Engineer: How does an antibody grip a patch where arginines sit among acidic residues, with their charged tips and greasy stems spread over strands, helices and loops? That is the problem posed by this DUF1876 domain-containing protein from Euzebyales.

The target sequence is: MAETKTWTAEVVLEETADHTDATVTLRTGDAECTARGAARRNPHDPNVPRIGEELATARALTELSSKLLEESAKILENHVGHPVKLTR

The starting antibody Fv is: VH: EVQLQQSGAELVKPGASVKISCKASGYTSTNANINWVKQSRGKSLEWIGYIYPGSGATNYNQRFKGKATLTVDKSSSTAYIQLNSLTSEDSAVYYCAREKYPYPIGMEYWGQGTSVTVSS VL: DIVMTQTTSSLSASLGDRVTISCRASQDIIRQVNWYQQKPDGTVKLLLYYSFLLHSGVPSRFSGSGSGTDYSLTISNLEPEDIATYYCQQDDGTVYTFGGGTKLEIK

Folding the sequences together gives this model.
């Protein structure tokens, strides 16, 4: 019998003339982890919003992944009593 | 490969004007922003502004409004900076630098720099 | 304007060393930091963009990190050609600004 735990991620996008900002919030039960990403564009070129949306989101998700690794390493460090480095 | 070639060194008197050129060669896009950067002797890099070749639109550092005028000649792939009412404070090396196109990231290509010396 | 601060103006290191150059922004810039190398002859090259992304043709011994206001450039296994001044620059704002530079000398 498998037990299921669900974590939810929400991506909020803000668009300006010259960049897109992404904020990703991962809810892990009663806590959350937030990361941001940004993508610049030339404001004088024709706008293709999807490019900035995907790039900023990808960059936010990459940062979120790094924060989760750091959190996991801190938890393990507390259990083993010395610094550790986790790899993907 | 894109190369940015700047015009030669300038020795000028206070109150004069100079115009520095920055010619792109190689495989180029005409719409990448062309930035201009000042570096006084022994000092940091200071952003002056950029020009968008597609329309000639400019974005200036407030510090350089009235001092610097950016223009572009699309037919020759050449950008220009004109510096007016020169004083000894304007003595510096001036670089042009082109942002990556079509999606801007950093200043990807740099000219060799142009030395301007304002002597009393 | 967003102020970029490089508190260390010069560093000396030996060939093969690993060095870290720091840059602090006056506000959160969401990793919108570029790093440049200026050789003694004045030649300027882009090394890194978006804090940690390696520009084409740049050796992998260059790396970047940071988030929020604190950023760094790391050079591992120093080589003679790494004698240069290193600048951070932010492009989060409409006005771009540079750090004061960190001069790297090899003893």
């Amino acid at each position: 019998m498998a037990e299921t735990k669900t974590w939810t991620a929400e991506v909020v996008l803000e668009e300006t003339a010259d960049h897109t900002d992404a904020t990703v919030t991962l809810r892990t039960g009663d806590a959350e982890c937030t990361a941001r990403g940004a993508a610049r564009r030339n404001p004088h070129d024709p706008n293709v919003p999807r490019i900035g949306e995907e790039l900023a989101t990808a960059r936010a998700l990459t940062e979120l992944s790094s924060k989760l690794l750091e959190e996991s390493a801190k938890i393990l460090e507390n259990h083993v009593g010395h610094p550790v480095k986790l790899t993907r | 490969e894109v190369q940015l070639q700047q015009s030669g060194a300038e020795l000028v008197k206070p109150g004069a004007s100079v115009k520095i050129s920055c010619k792109a060669s190689g495989y180029t896009s005409t719409n990448a922003n062309i930035n201009w950067v000042k570096q006084s002797r022994g000092k940091s890099l200071e952003w002056i502004g950029y020009i968008y070749p597609g329309s000639g639109a400019t974005n200036y550092n407030q510090r350089f409004k009235g001092k610097a005028t950016l223009t572009v000649d699309k037919s020759s792939s050449t950008a220009y900076i004109q510096l007016n009412s020169l004083t000894s404070e304007d003595s510096a090396v001036y670089y042009c630098a082109r942002e990556k196109y079509p999606y801007p990231i950093g200043m990807e290509y740099w000219g060799q720099g142009t030395s301007v010396t304002v002597s009393s | 304007d967003i102020v970029m601060t490089q508190t260390t103006s010069s560093l000396s290191a030996s060939l093969g060393d690993r060095v870290t150059i720091s840059c602090r922004a006056s506000q959160d810039i969401i990793r919108q930091v570029n790093w440049y190398q200026q050789k003694p002859d004045g030649t300027v090259k882009l090394l890194l963009y978006y804090s940690f992304l390696l520009h084409s043709g740049v050796p992998s011994r260059f790396s970047g990190s940071g988030s929020g206001t604190d950023y760094s450039l790391t050079i591992s296994n120093l080589e003679p050609e790494d004698i240069a001044t290193y600048y951070c620059q932010q492009d989060d704002g409409t006005v771009y600004t540079f750090g004061g530079g960190t001069k790297l000398e090899i003893k």

Analyst: Every structure and binding outcome here is a computational estimate, and none has been measured. Numbering runs sequentially along each chain, with no antibody scheme. Each candidate is compared with the working design, the best so far.

Engineer: The first candidate combines light Y50F and D92L. Light Y50 in CDR-L2 hydrogen-bonds to the target's A38 backbone and rests against R59, while light D92 in CDR-L3 grazes target H19. Is this a better or a worse binder?

Analyst: A worse one, by prediction. Phenylalanine packs against target R59 and T62 but lacks the hydroxyl for the A38 bond, and leucine's backbone bonds to H19. The pose shifts, and heavy Y50 leaves target H44. The missing hydroxyl may matter, but either substitution could be responsible.

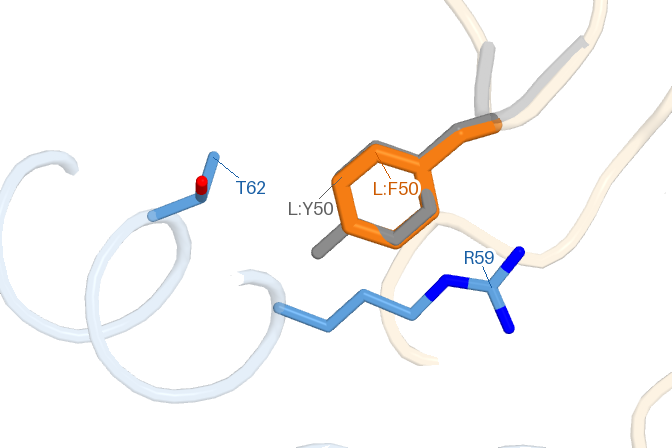
Light Y50F near target R59 and T62, with the old binder laid onto the new pose, the old side chain gray, the new orange and target residues blue. Throughout, dashed lines are the polar contacts of just the one model drawn; the text goes by what most predictions agree on, which may be fewer bonds.

Engineer: Heavy Y103 in CDR-H3 lies against target A39, R40, R41, I51 and L55 and bonds to the R40 backbone. With Y103W, would the complex be more or less stable?

Analyst: About equally stable in the model, so tyrosine stays. Tryptophan keeps the backbone bond and most of the packing, trading target A39 for G52. Either aromatic ring seems to suit this partly hydrophobic spot.

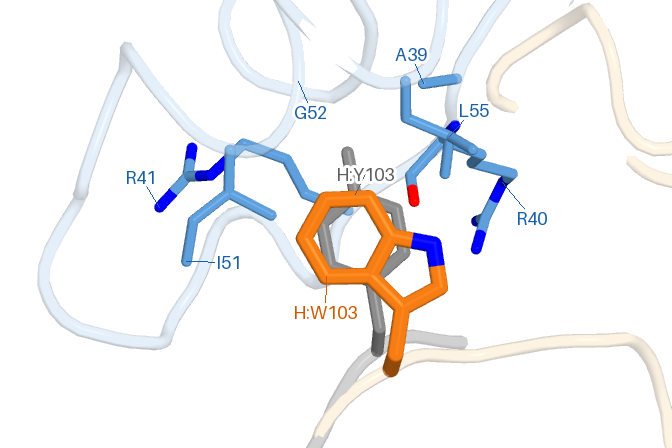
Heavy Y103W with target A39, R40, R41, I51, G52 and L55.

Engineer: Light Y50 touches target A38 and R59, and nearby light L53 brushes R59. Is Y50K with L53G likely to strengthen binding?

Analyst: No, it is predicted to weaken it greatly. No reliable pose emerges, so there are no new contacts to read. Lysine might repel target R59 and glycine might loosen the loop, but both are guesses.

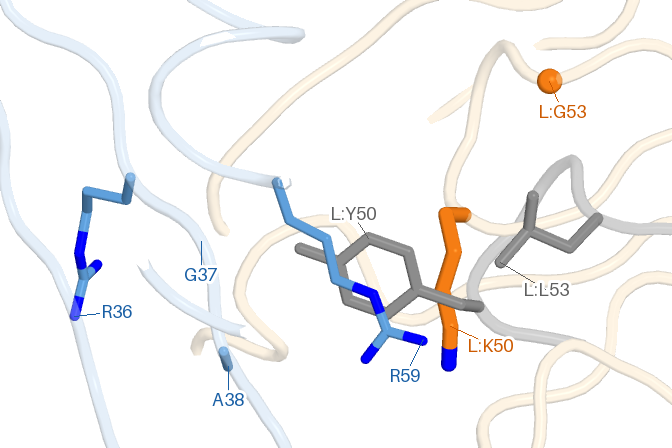
Light Y50K and L53G with target R36, G37, A38 and R59.

Engineer: Heavy N31 in CDR-H1 only skims target N42 and D45. Does N31I strengthen or weaken the complex?

Analyst: The prediction is that it weakens it. Isoleucine still skims target N42, while heavy Y103 loses its R40 backbone bond and its packing on L55. The local contacts do not explain that distant change.

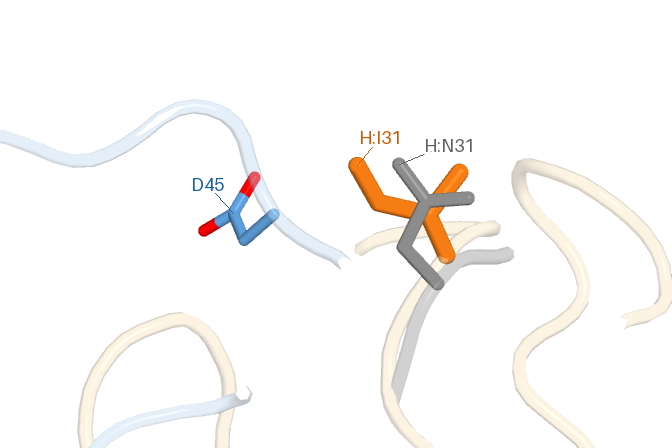
Heavy N31I beside target D45.

Engineer: Heavy N33 hydrogen-bonds to target N42, and light D91 in CDR-L3 leans on target R40. Do heavy N33T and light D91E make a better or a worse binder?

Analyst: A worse predicted binder. Threonine keeps the N42 bond, and glutamate packs on R40 and bonds to it through its backbone. However, heavy Y50 loses its bond to target H44, and heavy Y103 loses its R40 bond and L55 packing. These conservative substitutions may displace their neighbours, though their effects cannot be separated.

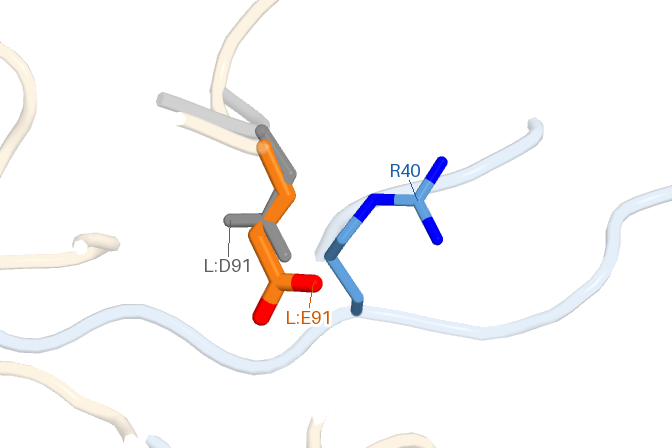
Light D91E beside target R40.

Engineer: Heavy S55 in CDR-H2 has no lasting target contact, and heavy P104 in CDR-H3 sits against target R40, R41 and N42. With S55N and P104D, would the complex be more or less stable?

Analyst: More stable, as computed, and this becomes the working design. Aspartate forms a salt bridge with target R59 and a backbone-to-backbone bond with R40, plausibly using the amide hydrogen that proline lacks. Heavy Y103's bond moves from target R40 to G52, and heavy N55 makes no steady contact. That points toward the aspartate, although neither substitution is tested alone.

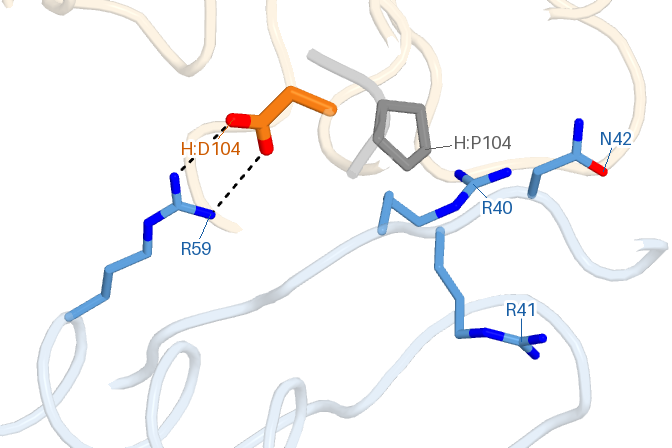
Heavy P104D with target R40, R41, N42 and R59.

Engineer: Heavy Y101 now packs against target D45 and hydrogen-bonds to it. Light D28 in CDR-L1 has a salt bridge with target R36. Are heavy Y101K and light D28T likely to strengthen binding?

Analyst: No, the model expects far weaker binding and finds no dependable pose. Lysine could in principle pair with D45, but the ring is gone, and threonine has no charge to offer R36. Either loss might be the cause.

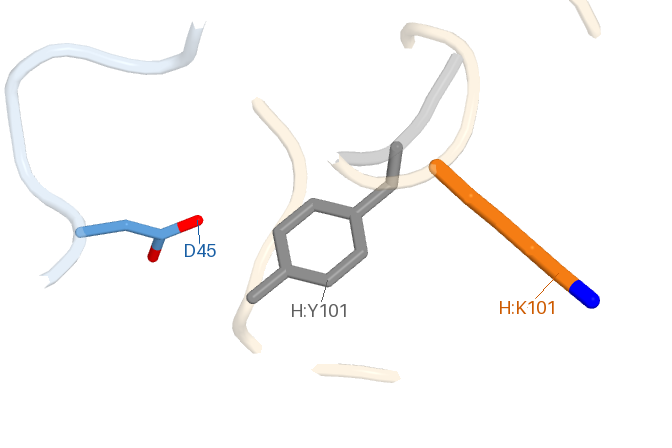
Heavy Y101K near target D45, with the variant laid onto the earlier design's pose.

Engineer: Heavy N31 now bonds to target N42 through its backbone, and heavy Y50 in CDR-H2 packs on and bonds to target H44. Do heavy N31F and Y50D strengthen or weaken the complex?

Analyst: They weaken the modelled complex. Phenylalanine hardly reaches N42, and aspartate has no steady partner. Heavy N33 and Y52 also lose hydrogen bonds to the target's N42 to D45 loop. Both substitutions may loosen the hold on that loop.

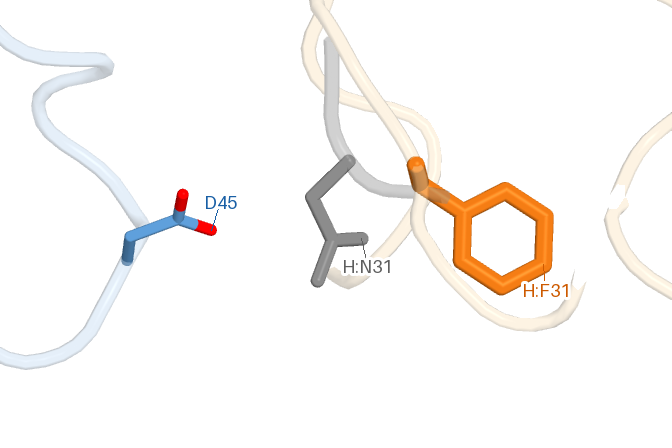
Heavy N31F beside target D45.

Engineer: Heavy Y52 in CDR-H2 packs against target N42 and H44 and bonds to D45 and the H44 backbone. Does Y52R give a better or a worse binder?

Analyst: Worse, according to the prediction. Arginine keeps the H44 contacts and makes a salt bridge with D45, but no longer packs on N42, and heavy Y103 loses its bond to target G52. A flat, rigid ring probably fits this loop better than a flexible side chain, even one of complementary charge.

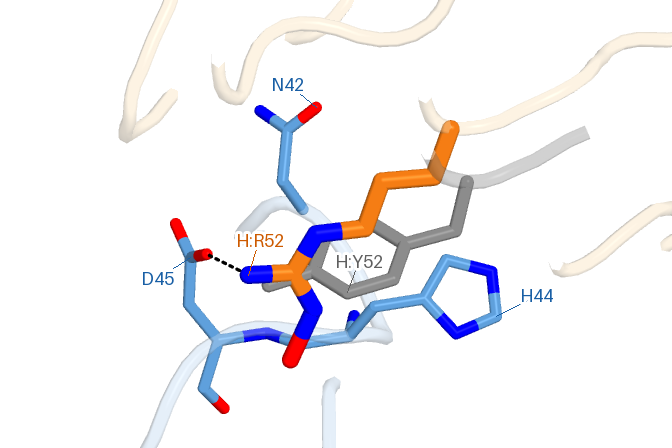
Heavy Y52R with target N42, H44 and D45.

Engineer: Heavy P102 in CDR-H3 lightly touches target R40, R41, N42 and D45. Light D92 bonds to target R40 through its backbone and lies near target D21. With heavy P102M and light D92Y, is the complex more or less stable?

Analyst: It is predicted to be more stable, and both enter the working design. Methionine packs on D45 and makes a backbone-to-backbone bond with N42, though heavy Y101 lets go of D45. Tyrosine packs on target H19 and D21 and bonds to D21, and light T94 gains a bond to target D18. Removing a repulsion between aspartates and freeing a backbone amide could both help.

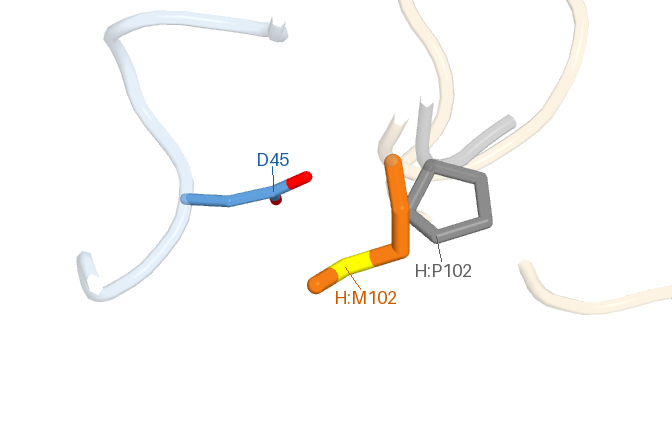
Heavy P102M beside target D45.

Engineer: Heavy Y52 spans target N42, H44 and D45, and light T94 in CDR-L3 has that D18 bond. Are heavy Y52N and light T94N likely to strengthen binding?

Analyst: No, the prediction is weaker binding. Heavy N52 keeps only the packing on H44, and light N94 scarcely meets D18. Asparagine is probably too short to replace the tyrosine, but the lost D18 bond may also count.

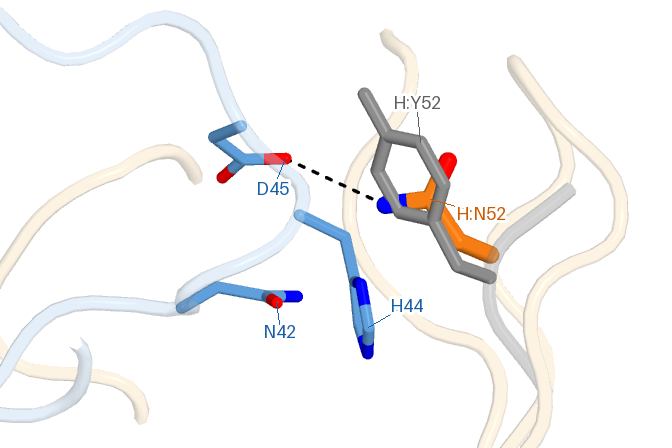
Heavy Y52N with target N42, H44 and D45.

Engineer: Light Q32 in CDR-L1 rests on target A38. Does Q32L strengthen or weaken the complex?

Analyst: It strengthens the computed complex and is carried forward. Leucine keeps the A38 contact and also packs on target R40. A nonpolar side chain likely suits alanine's methyl group and arginine's stem better than an amide does, and here the gain belongs to a single substitution.

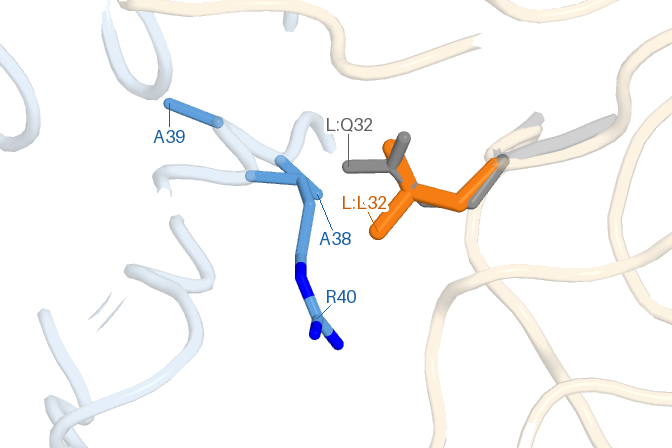
Light Q32L with target A38, A39 and R40.

Engineer: Heavy Y50 holds target H44, while heavy D104 pairs with target R59 and bonds to the R40 backbone. Do heavy Y50N and D104S make a better or a worse binder?

Analyst: A far worse one in the prediction. Serine keeps the backbone bond but cannot make the salt bridge. Asparagine only grazes H44, and heavy Y52 loses its bonds to target H44 and D45. Disturbing separate anchors together may explain the size of the drop.

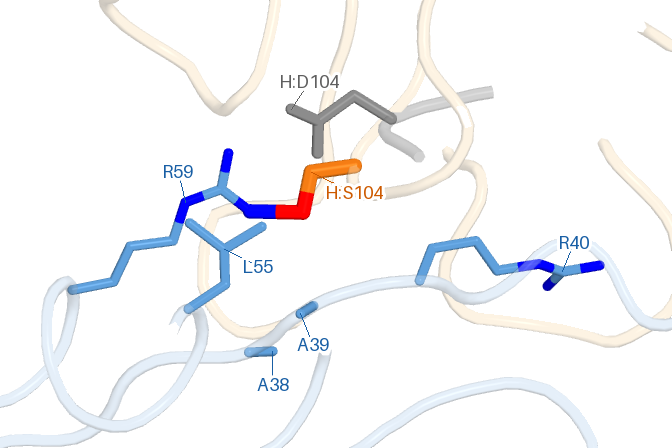
Heavy D104S with target A38, A39, R40, L55 and R59.

Engineer: Light I30 in CDR-L1 covers target D21, R36, G37 and A38, and light Y96 in CDR-L3 just brushes target R40. With I30D and Y96F, would the complex be more or less stable?

Analyst: Much less stable, as modelled. Aspartate gains a salt bridge with R36 but gives up the packing and approaches the like-charged D21. Light R31 also loses its bond to the R36 backbone. Phenylalanine remains marginal at R40, so I suspect the aspartate, though it is not tested alone.

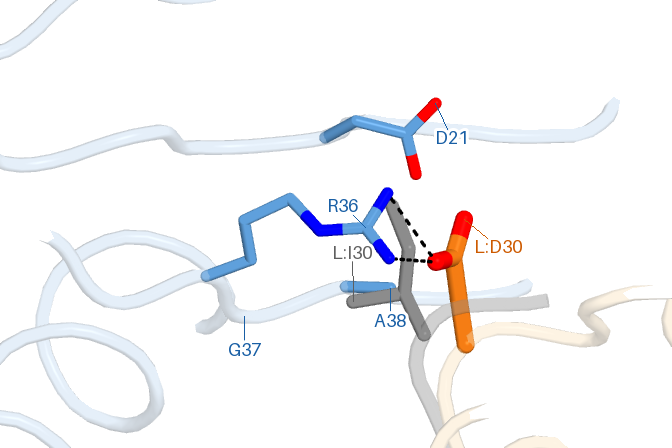
Light I30D with target D21, R36, G37 and A38.

Engineer: Light Y92 packs on target H19 and D21, bonds to D21, and uses its backbone to bond to H19 and R40. Is Y92V likely to strengthen binding?

Analyst: No, it is expected to weaken it. Valine makes only glancing contact with target D18, H19 and R40, and light I30 slips off D21, R36 and G37. Tyrosine's reach and hydroxyl apparently offer what a small hydrophobic residue cannot.

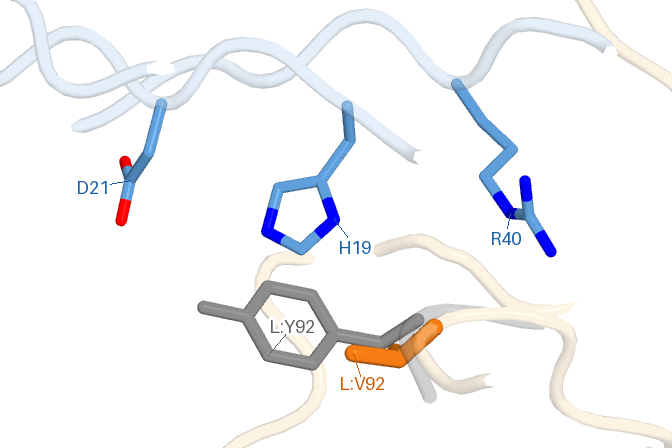
Light Y92V with target H19, D21 and R40.

Engineer: Heavy Y50 still packs against and bonds to target H44. Does heavy Y50G strengthen or weaken the complex?

Analyst: It weakens the predicted complex. Glycine makes no lasting contact, and heavy Y52 loses its bond to target D45. New contacts from heavy Y101 and M102 to that loop seem not to compensate. This lone substitution suggests the tyrosine matters in its own right.

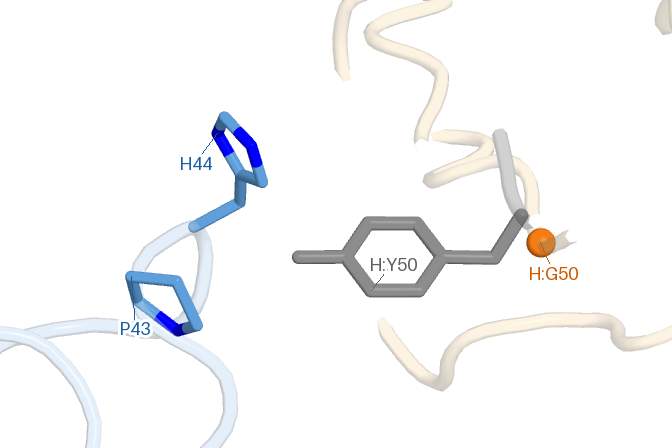
Heavy Y50G with target P43 and H44.

Engineer: Which design comes out best overall?

Analyst: The one carrying heavy S55N, P102M and P104D with light Q32L and D92Y. It has a confidently modelled interface and is predicted to bind far better than the starting design.

Its sequence is: VH: EVQLQQSGAELVKPGASVKISCKASGYTSTNANINWVKQSRGKSLEWIGYIYPGNGATNYNQRFKGKATLTVDKSSSTAYIQLNSLTSEDSAVYYCAREKYMYDIGMEYWGQGTSVTVSS VL: DIVMTQTTSSLSASLGDRVTISCRASQDIIRLVNWYQQKPDGTVKLLLYYSFLLHSGVPSRFSGSGSGTDYSLTISNLEPEDIATYYCQQDYGTVYTFGGGTKLEIK

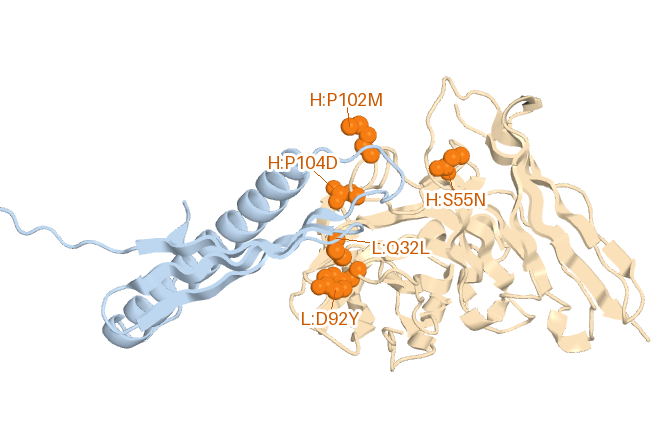
The whole final complex, with the target pale blue, the binder pale orange and side chains that differ from the start as orange spheres.

Engineer: What does this target want from a binder?

Analyst: The predictions favor tyrosines at heavy 50 and 52 against the target's N42 to D45 loop, and tyrosine or tryptophan at heavy 103 against I51 and L55. They favor nonpolar side chains at light 30 and 32 along the target's R36 to R40 strand, and tyrosine at light 92 over H19 and D21. The best design also keeps light Y50 against target R59 and pairs heavy D104 with R59, light D28 with R36 and light R31 with E63, though none of these is tested alone.

The predictions argue against shrinking the contact tyrosines, putting bulky hydrophobic residues at heavy 31, or placing acids near target D21. Above all, they discourage trading a well-packed side chain for a salt bridge when the new residue covers less of the target.